The target was ribosome-binding factor A from Actinomycetota.

Target sequence: MRRVNEVIREVLGVAISTELKDPRIGFVTVTDVDTAPDLRAARVYVSVLGTEEEREETLAGLASAHGFLQGRIGDELRMKRTPTLTFSYDDTVEKGVRMSQMLDADDPDGEPR

Starting minibinder: MTRRQRRVRRHHRFLHRLRLRLERRIANDPGFEDRYAGDPDFDPAGILRTVRVAEAAYEAYERYVRANQ

Structure prediction before any mutation:
Amino acid sequence: MRRVNEVIREVLGVAISTELKDPRIGFVTVTDVDTAPDLRAARVYVSVLGTEEEREETLAGLASAHGFLQGRIGDELRMKRTPTLTFSYDDTVEKGVRMSQMLDADDPDGEPR
Amino acid sequence: MTRRQRRVRRHHRFLHRLRLRLERRIANDPGFEDRYAGDPDFDPAGILRTVRVAEAAYEAYERYVRANQ
Repeated sequence: MRRVNEVIREVLGVAISTELKDPRIGFVTVTDVDTAPDLRAARVYVSVLGTEEEREETLAGLASAHGFLQGRIGDELRMKRTPTLTFSYDDTVEKGVRMSQMLDADDPDGEPR
Repeated sequence: MTRRQRRVRRHHRFLHRLRLRLERRIANDPGFEDRYAGDPDFDPAGILRTVRVAEAAYEAYERYVRANQ
């Protein structure tokens, strides 16, 4: 699983950033891949910079490029069956902002050793 | 440097600083995690895991951009 996840993340990262020319696709980073144990499906988490509208446009562009991206994964994995890709938004930046706010509100003067 | 590249660098720096702050707080304040144990939004291990992956992706993007300028 981890090896397959790493290959998918690397191949998609390069393909999305360098090979797709769809103007709807803004800046996209593949942050995680979760391949099902039976290798039939893989959920691809993507970070998209910009407004919610730009995010929606980027996700639509990725969905329309699904066949191209699926083919690139098939070429690299050389498996009997290539996992079917599904794209999901990664909310790491939003979660990071909330954690940063918790750190600010916590006692910042607590002395480290 | 383009507008997109500046936004990526800004987000990369934010996540990097957050990771370091959180790691240091956990290492140096043994009561920190206990103070927030009841908060369902408090998941420092999960945040660290996803932030490390995101940092690696931003670093790879920045390396690619430099190599192809």

All structures and outcomes here were computed, and none was confirmed by experiment.

The first design combined V8R, L22F and I47K. In the starting binder, Val8 rested on target Phe27, Leu22 on target Met99 and Leu103, and Ile47 on target Lys95 and Met99. The calculation strongly disfavored the combination and gave no reliable pose. Putting charges into two nonpolar contacts may have been responsible, but the three changes could not be judged separately.

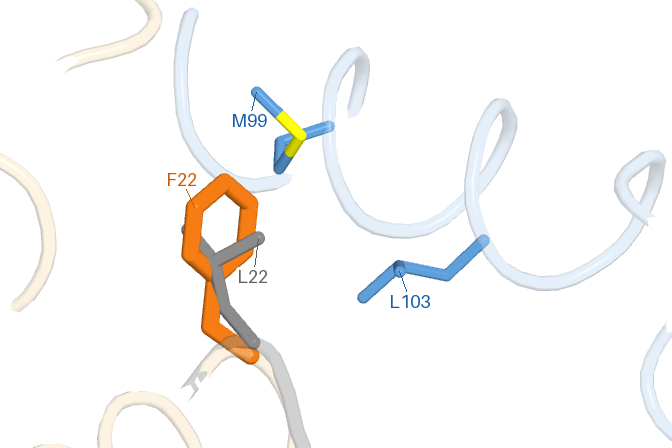
L22F laid onto the earlier pose beside target Met99 and Leu103, with the old side chain gray, the new one orange and target residues blue. Here and below, any dashes link polar atoms that lie close in one sampled model; the text follows the consensus of the predictions, so the two can differ.

Y58F removed the hydroxyl from a tyrosine in binder helix 3 that lay against target Phe27. The calculation was indifferent, so the start remained the running best. Phe58 kept that contact and also reached target Leu49, suggesting that the hydroxyl mattered little.

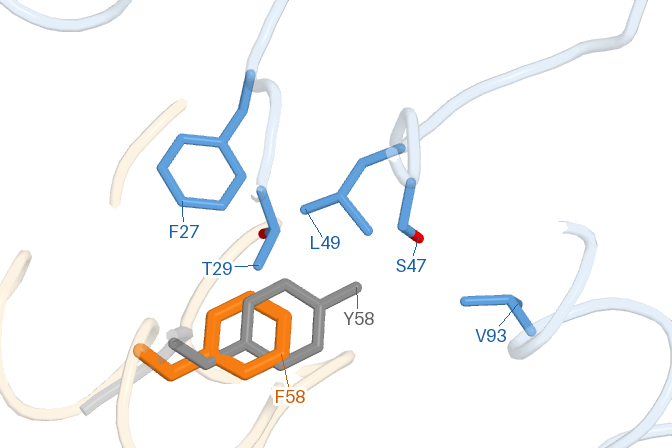
Y58F with target Phe27, Thr29 and Leu49.

R24M replaced a helix 1 arginine that had no lasting contact with the target. It was neither favored nor disfavored, and was not kept. The methionine found no partner either, which probably explained the tolerance.

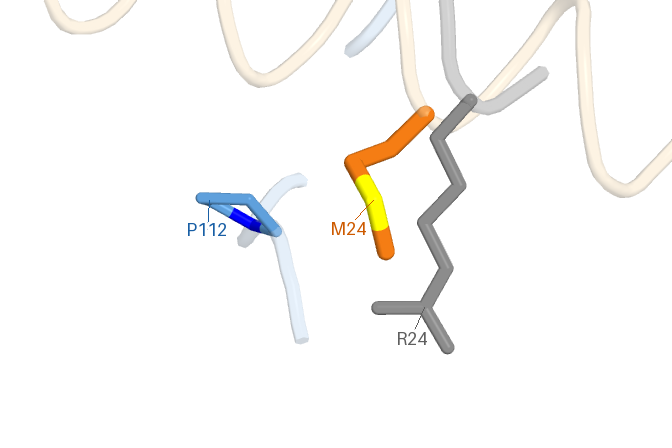
R24M with target Pro112.

Next came A57H, at a helix 3 alanine that sat against target Thr29. The calculation favored it, and it became the running best. His57 still touched Thr29, now also hydrogen-bonded to it, and leaned on target Phe27. A ring with polar nitrogens seemed well suited to a site offering both an aromatic group and a hydrogen-bond partner.

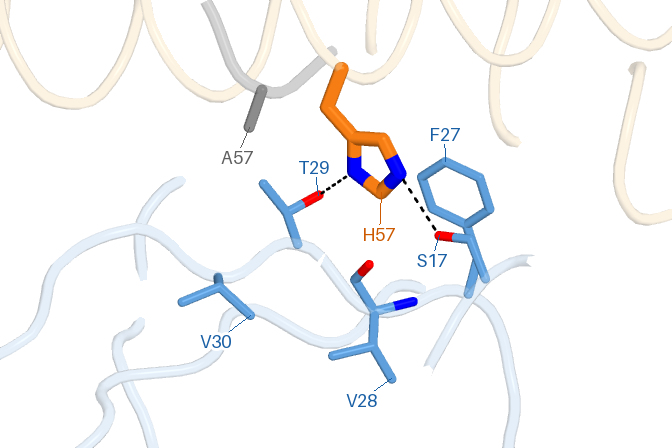
A57H with target Phe27, Val28 and Thr29.

T50I altered a helix 3 threonine in contact with target Thr31. This design was disfavored. Ile50 touched target Thr31 and Thr92, while binder Arg7 lost target Gly50. A small polar side chain may have suited these threonines better than a larger hydrocarbon.

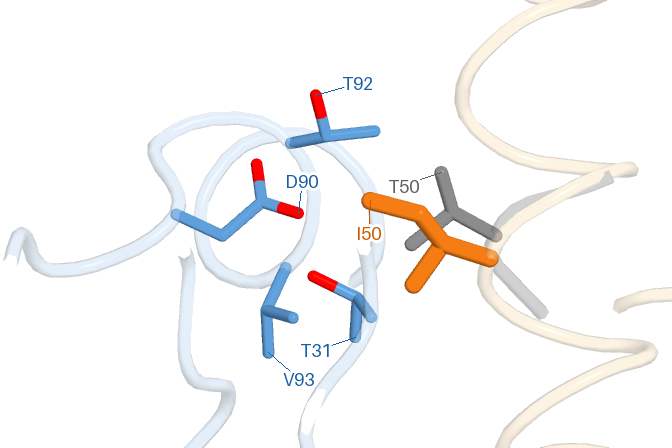
T50I with target Thr31, Asp90 and Thr92.

H11F, D41Q and A67Q were made together. His11, in binder helix 1, had touched target Leu49 and Val93, whereas binder Asp41 in a loop and Ala67 in helix 3 had no regular partners. The set was favored by the calculation, and all three changes joined A57H in the running best. Phe11 met the same two nonpolar residues, Gln41 hydrogen-bonded to target Arg98, and Gln67 stayed free. Either the greasier ring or the new hydrogen bond could have helped, but no design isolated them.

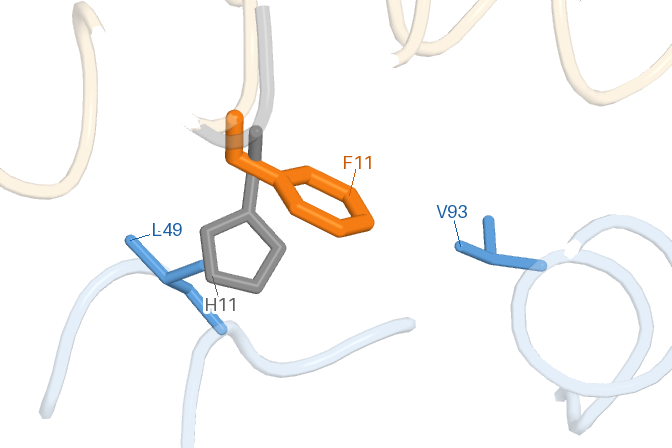
H11F with target Leu49 and Val93.

A56Y enlarged a helix 3 alanine that made no consistent target contact. The calculation disfavored it heavily. Tyr56 lay against target Glu10 and hydrogen-bonded to it, but binder His57 lost target Phe27 and binder Ile47 lost target Thr92. Accommodating the ring may have shifted the binder off more useful contacts.

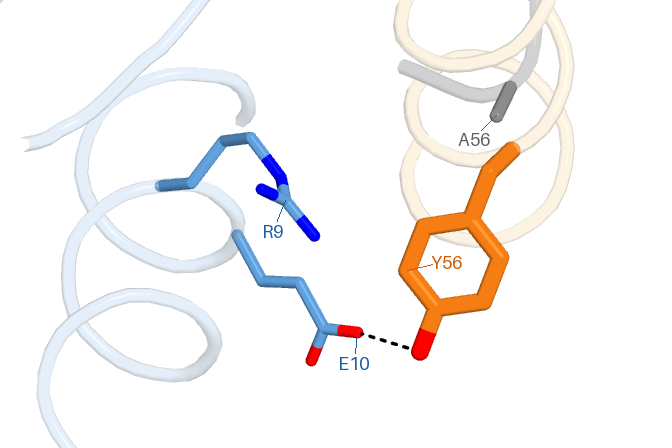
A56Y with target Arg9 and Glu10, the old binder laid onto the new pose.

R49Y replaced the helix 3 arginine that formed a salt bridge with target Asp32. The result was strongly disfavored. Tyr49 held no stable contact, and binder His57 again parted from target Phe27. The charge pair had probably helped to position this helix.

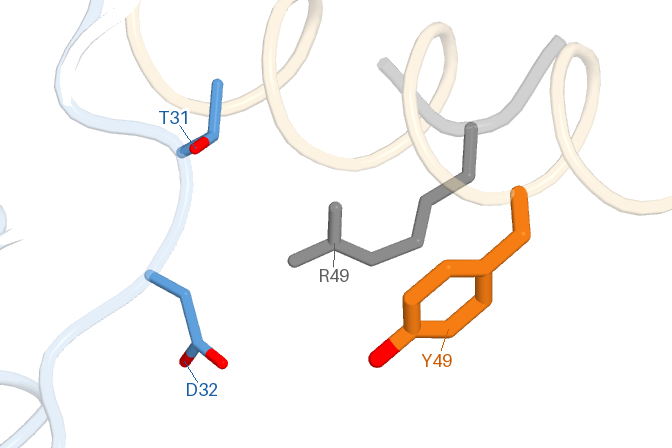
R49Y with target Thr31 and Asp32.

In binder helix 2, Y36L changed a tyrosine resting on target Met102. The calculation showed no clear preference, and the running best stood. Leu36 touched target Met99 as well as Met102, while contacts along binder helix 1 were both gained and lost. An aromatic ring appeared unnecessary here.

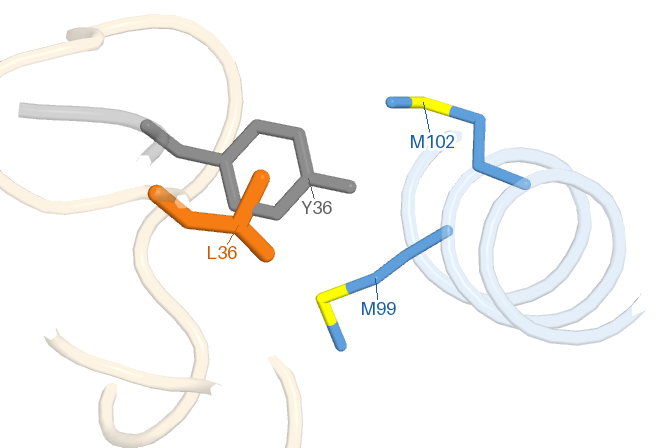
Y36L with target Met99 and Met102.

Y36R put a charged residue in place of the same tyrosine beside target Met102. This design came out about level and was not kept. Arg36 still lay against Met102, plausibly through its hydrocarbon stem, so quite different side chains could supply this contact.

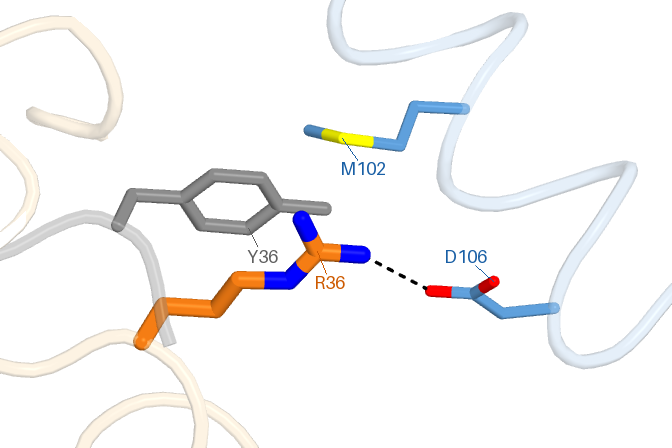
Y36R with target Met102 and Asp106.

T50F returned to binder Thr50, which by now touched target Thr31 and Thr92. It was disfavored by a wide margin. Phe50 added target Thr29 and Val93 to those partners, but binder Ile47 lost target Thr92 and Met99, and binder Val53 lost target Thr31. Taken with T50I, this suggested that nonpolar bulk here was increasingly costly, even when it touched more of the target.

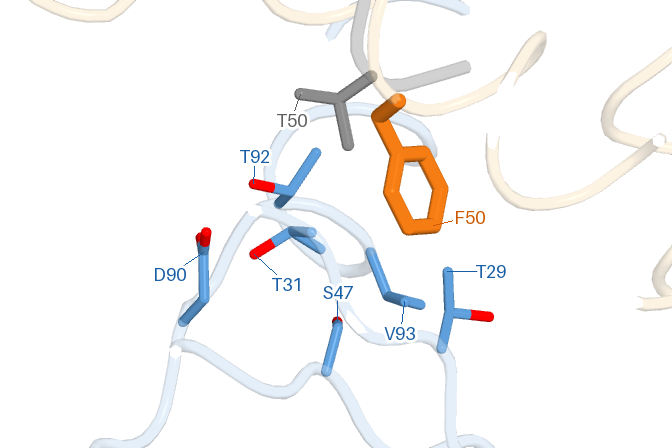
T50F with target Thr29, Thr31, Thr92 and Val93.

V8F, H57I and Y58F changed three binder residues that all met target Phe27, with His57 also touching and hydrogen-bonding to target Thr29. The calculation strongly disfavored the design and could not place it with confidence. Since Y58F alone had been neutral earlier, suspicion fell on the bulk at position 8, the loss of the histidine, or both.

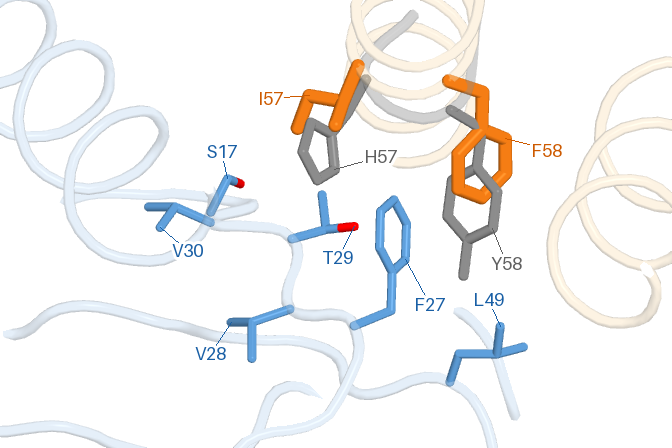
H57I and Y58F laid onto the earlier pose, with target Phe27, Thr29 and Leu49.

Y58R exchanged the binder tyrosine on target Phe27 for arginine. This was sharply disfavored. Arg58 had no persistent partner, binder His57 left Phe27, and binder Arg4 moved from target Gly26 toward Ile16, Ser17 and Leu20. Losing the ring apparently unsettled this end of the interface.

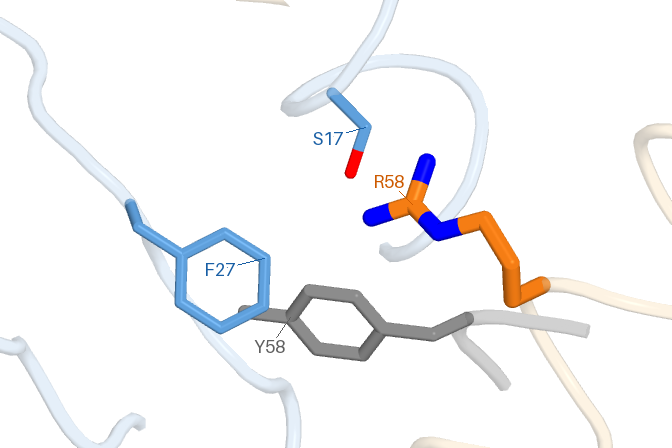
Y58R with target Ser17 and Phe27, the old binder laid onto the new pose.

One turn further along helix 3, Y61I replaced another tyrosine that leaned on target Phe27. The calculation disfavored it strongly. Ile61 only grazed target Ser17, and helix 1 contacts rearranged, bringing binder Arg7 and Phe11 onto Phe27. The shorter, branched side chain probably could not reach as the ring had.

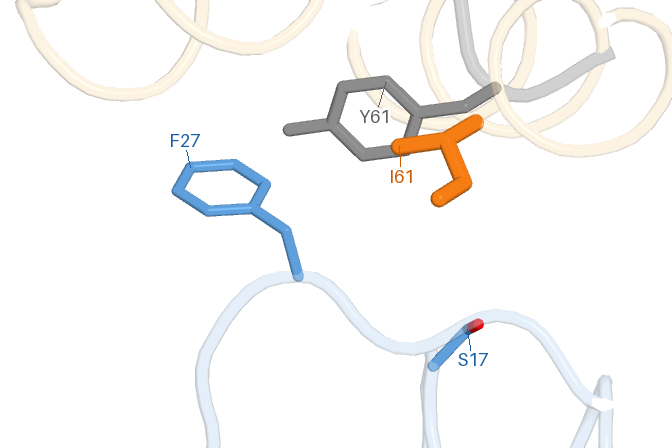
Y61I with target Ser17 and Phe27.

R4N, Q41I and R49K came as a group. Binder Arg4 had touched target Gly26 and hydrogen-bonded to the backbone of target Ile25, Gln41 had bonded to target Arg98, and Arg49 had paired with target Asp32. The group was heavily disfavored. Asn4 made no lasting contact, Ile41 lay on target Lys95, and Lys49 scarcely reached Asp32. These polar links vanished together, so the cost could not be assigned to any one change.

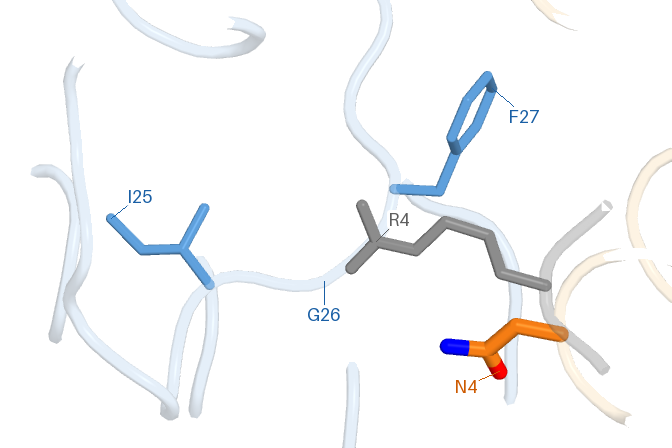
R4N with target Ile25, Gly26 and Phe27.

Y58I placed an aliphatic side chain where binder Tyr58 met target Phe27. The calculation disfavored this by a large margin. Ile58 retained the contact, but binder His57 lost both Phe27 and its hydrogen bond to target Thr29. With phenylalanine tolerated and arginine and isoleucine not, position 58 seemed to need an aromatic ring, perhaps partly to support its neighbor.

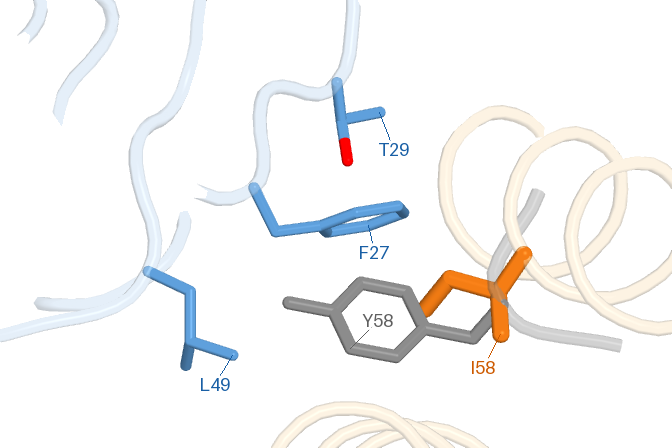
Y58I with target Phe27, Thr29 and Leu49.

A54L lengthened a helix 3 alanine that only brushed target Thr29. The change was favored by the calculation and entered the running best. Leu54 settled against target Thr29 and Thr31, although binder Arg4 lost target Ile25 and Gly26, and binder Val53 lost Thr31. The leucine likely filled space that alanine had left open over the target's strand.

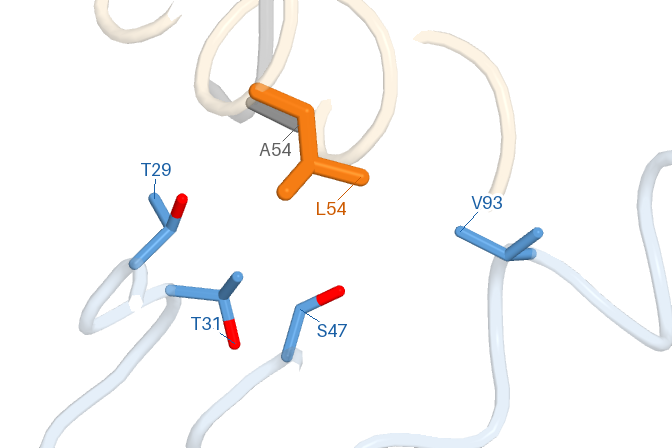
A54L with target Thr29, Thr31, Ser47 and Val93.

L54T then replaced that leucine on target Thr29 and Thr31. The calculation disfavored it. Thr54 made only glancing contact with those residues and target Thr92, consistent with a loss of nonpolar packing.

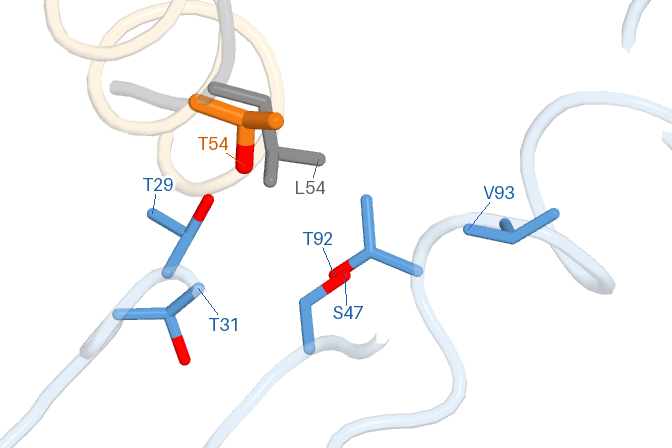
L54T with target Thr29, Thr31 and Thr92.

L54V shortened the same leucine, again at target Thr29 and Thr31. It was neither favored nor disfavored, and leucine stayed. Val54 merely skimmed target Thr29, Thr31, Ser47 and Val93, so its contacts did not explain why it matched leucine. Because valine and threonine are similar in shape, nonpolar character may have mattered more than reach.

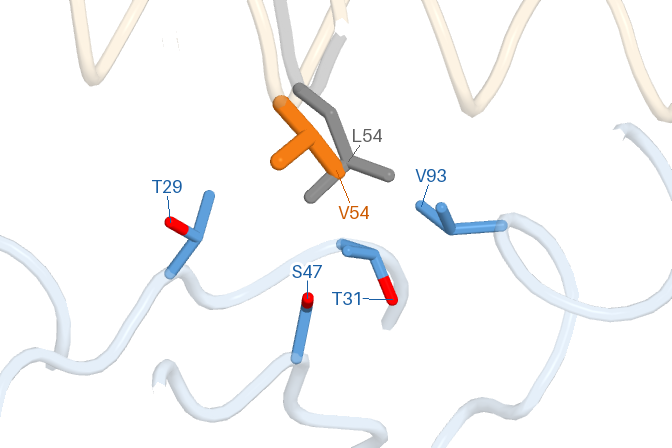
L54V with target Thr29, Thr31, Ser47 and Val93.

The best design overall carried H11F, D41Q, A54L, H57 from the A57H change, and A67Q. The calculation strongly favored it over the start, and its interface was predicted with confidence.

Final sequence: MTRRQRRVRRFHRFLHRLRLRLERRIANDPGFEDRYAGDPQFDPAGILRTVRVLEAHYEAYERYVRQNQ

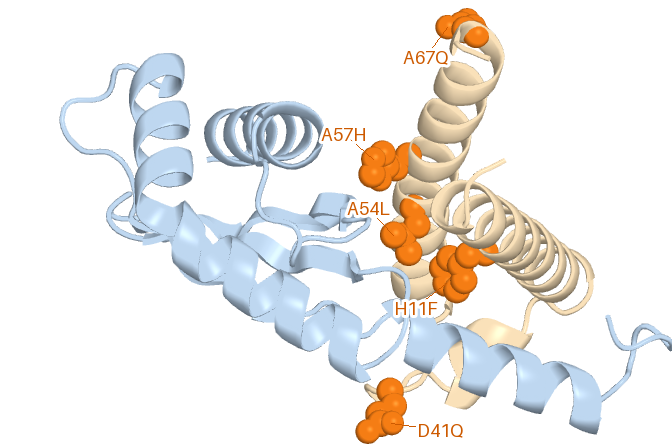
The final complex, with the target pale blue, the binder pale orange and side chains that differ from the start as orange spheres.

The predictions favored a binder that surrounded target Phe27 with Val8, His57 and aromatic rings at positions 58 and 61. Along the target strand bearing Thr29 and Thr31, they favored a hydrogen-bonding ring at binder position 57, leucine or valine at 54 and a small threonine at 50, with Arg49 paired to target Asp32 nearby. The best model also set binder Phe11 on target Leu49 and Val93, and binder Gln41 on target Arg98, though their separate worth remained unknown.

The target helix carrying Met99, Met102 and Leu103 was covered by nonpolar binder residues, including Leu22, Phe32 and Phe42, while binder Arg21 and Arg25 paired with target Asp104 and Asp106. None of these was changed alone. Binder positions 24 and 36 tolerated the substitutions tried. The predictions argued against nonpolar bulk at 50, a large ring at 56, tyrosine at 49, threonine at 54 and removal of the rings at 58 or 61. A new contact was a poor guide by itself, since several disfavored changes gained one while established contacts were lost.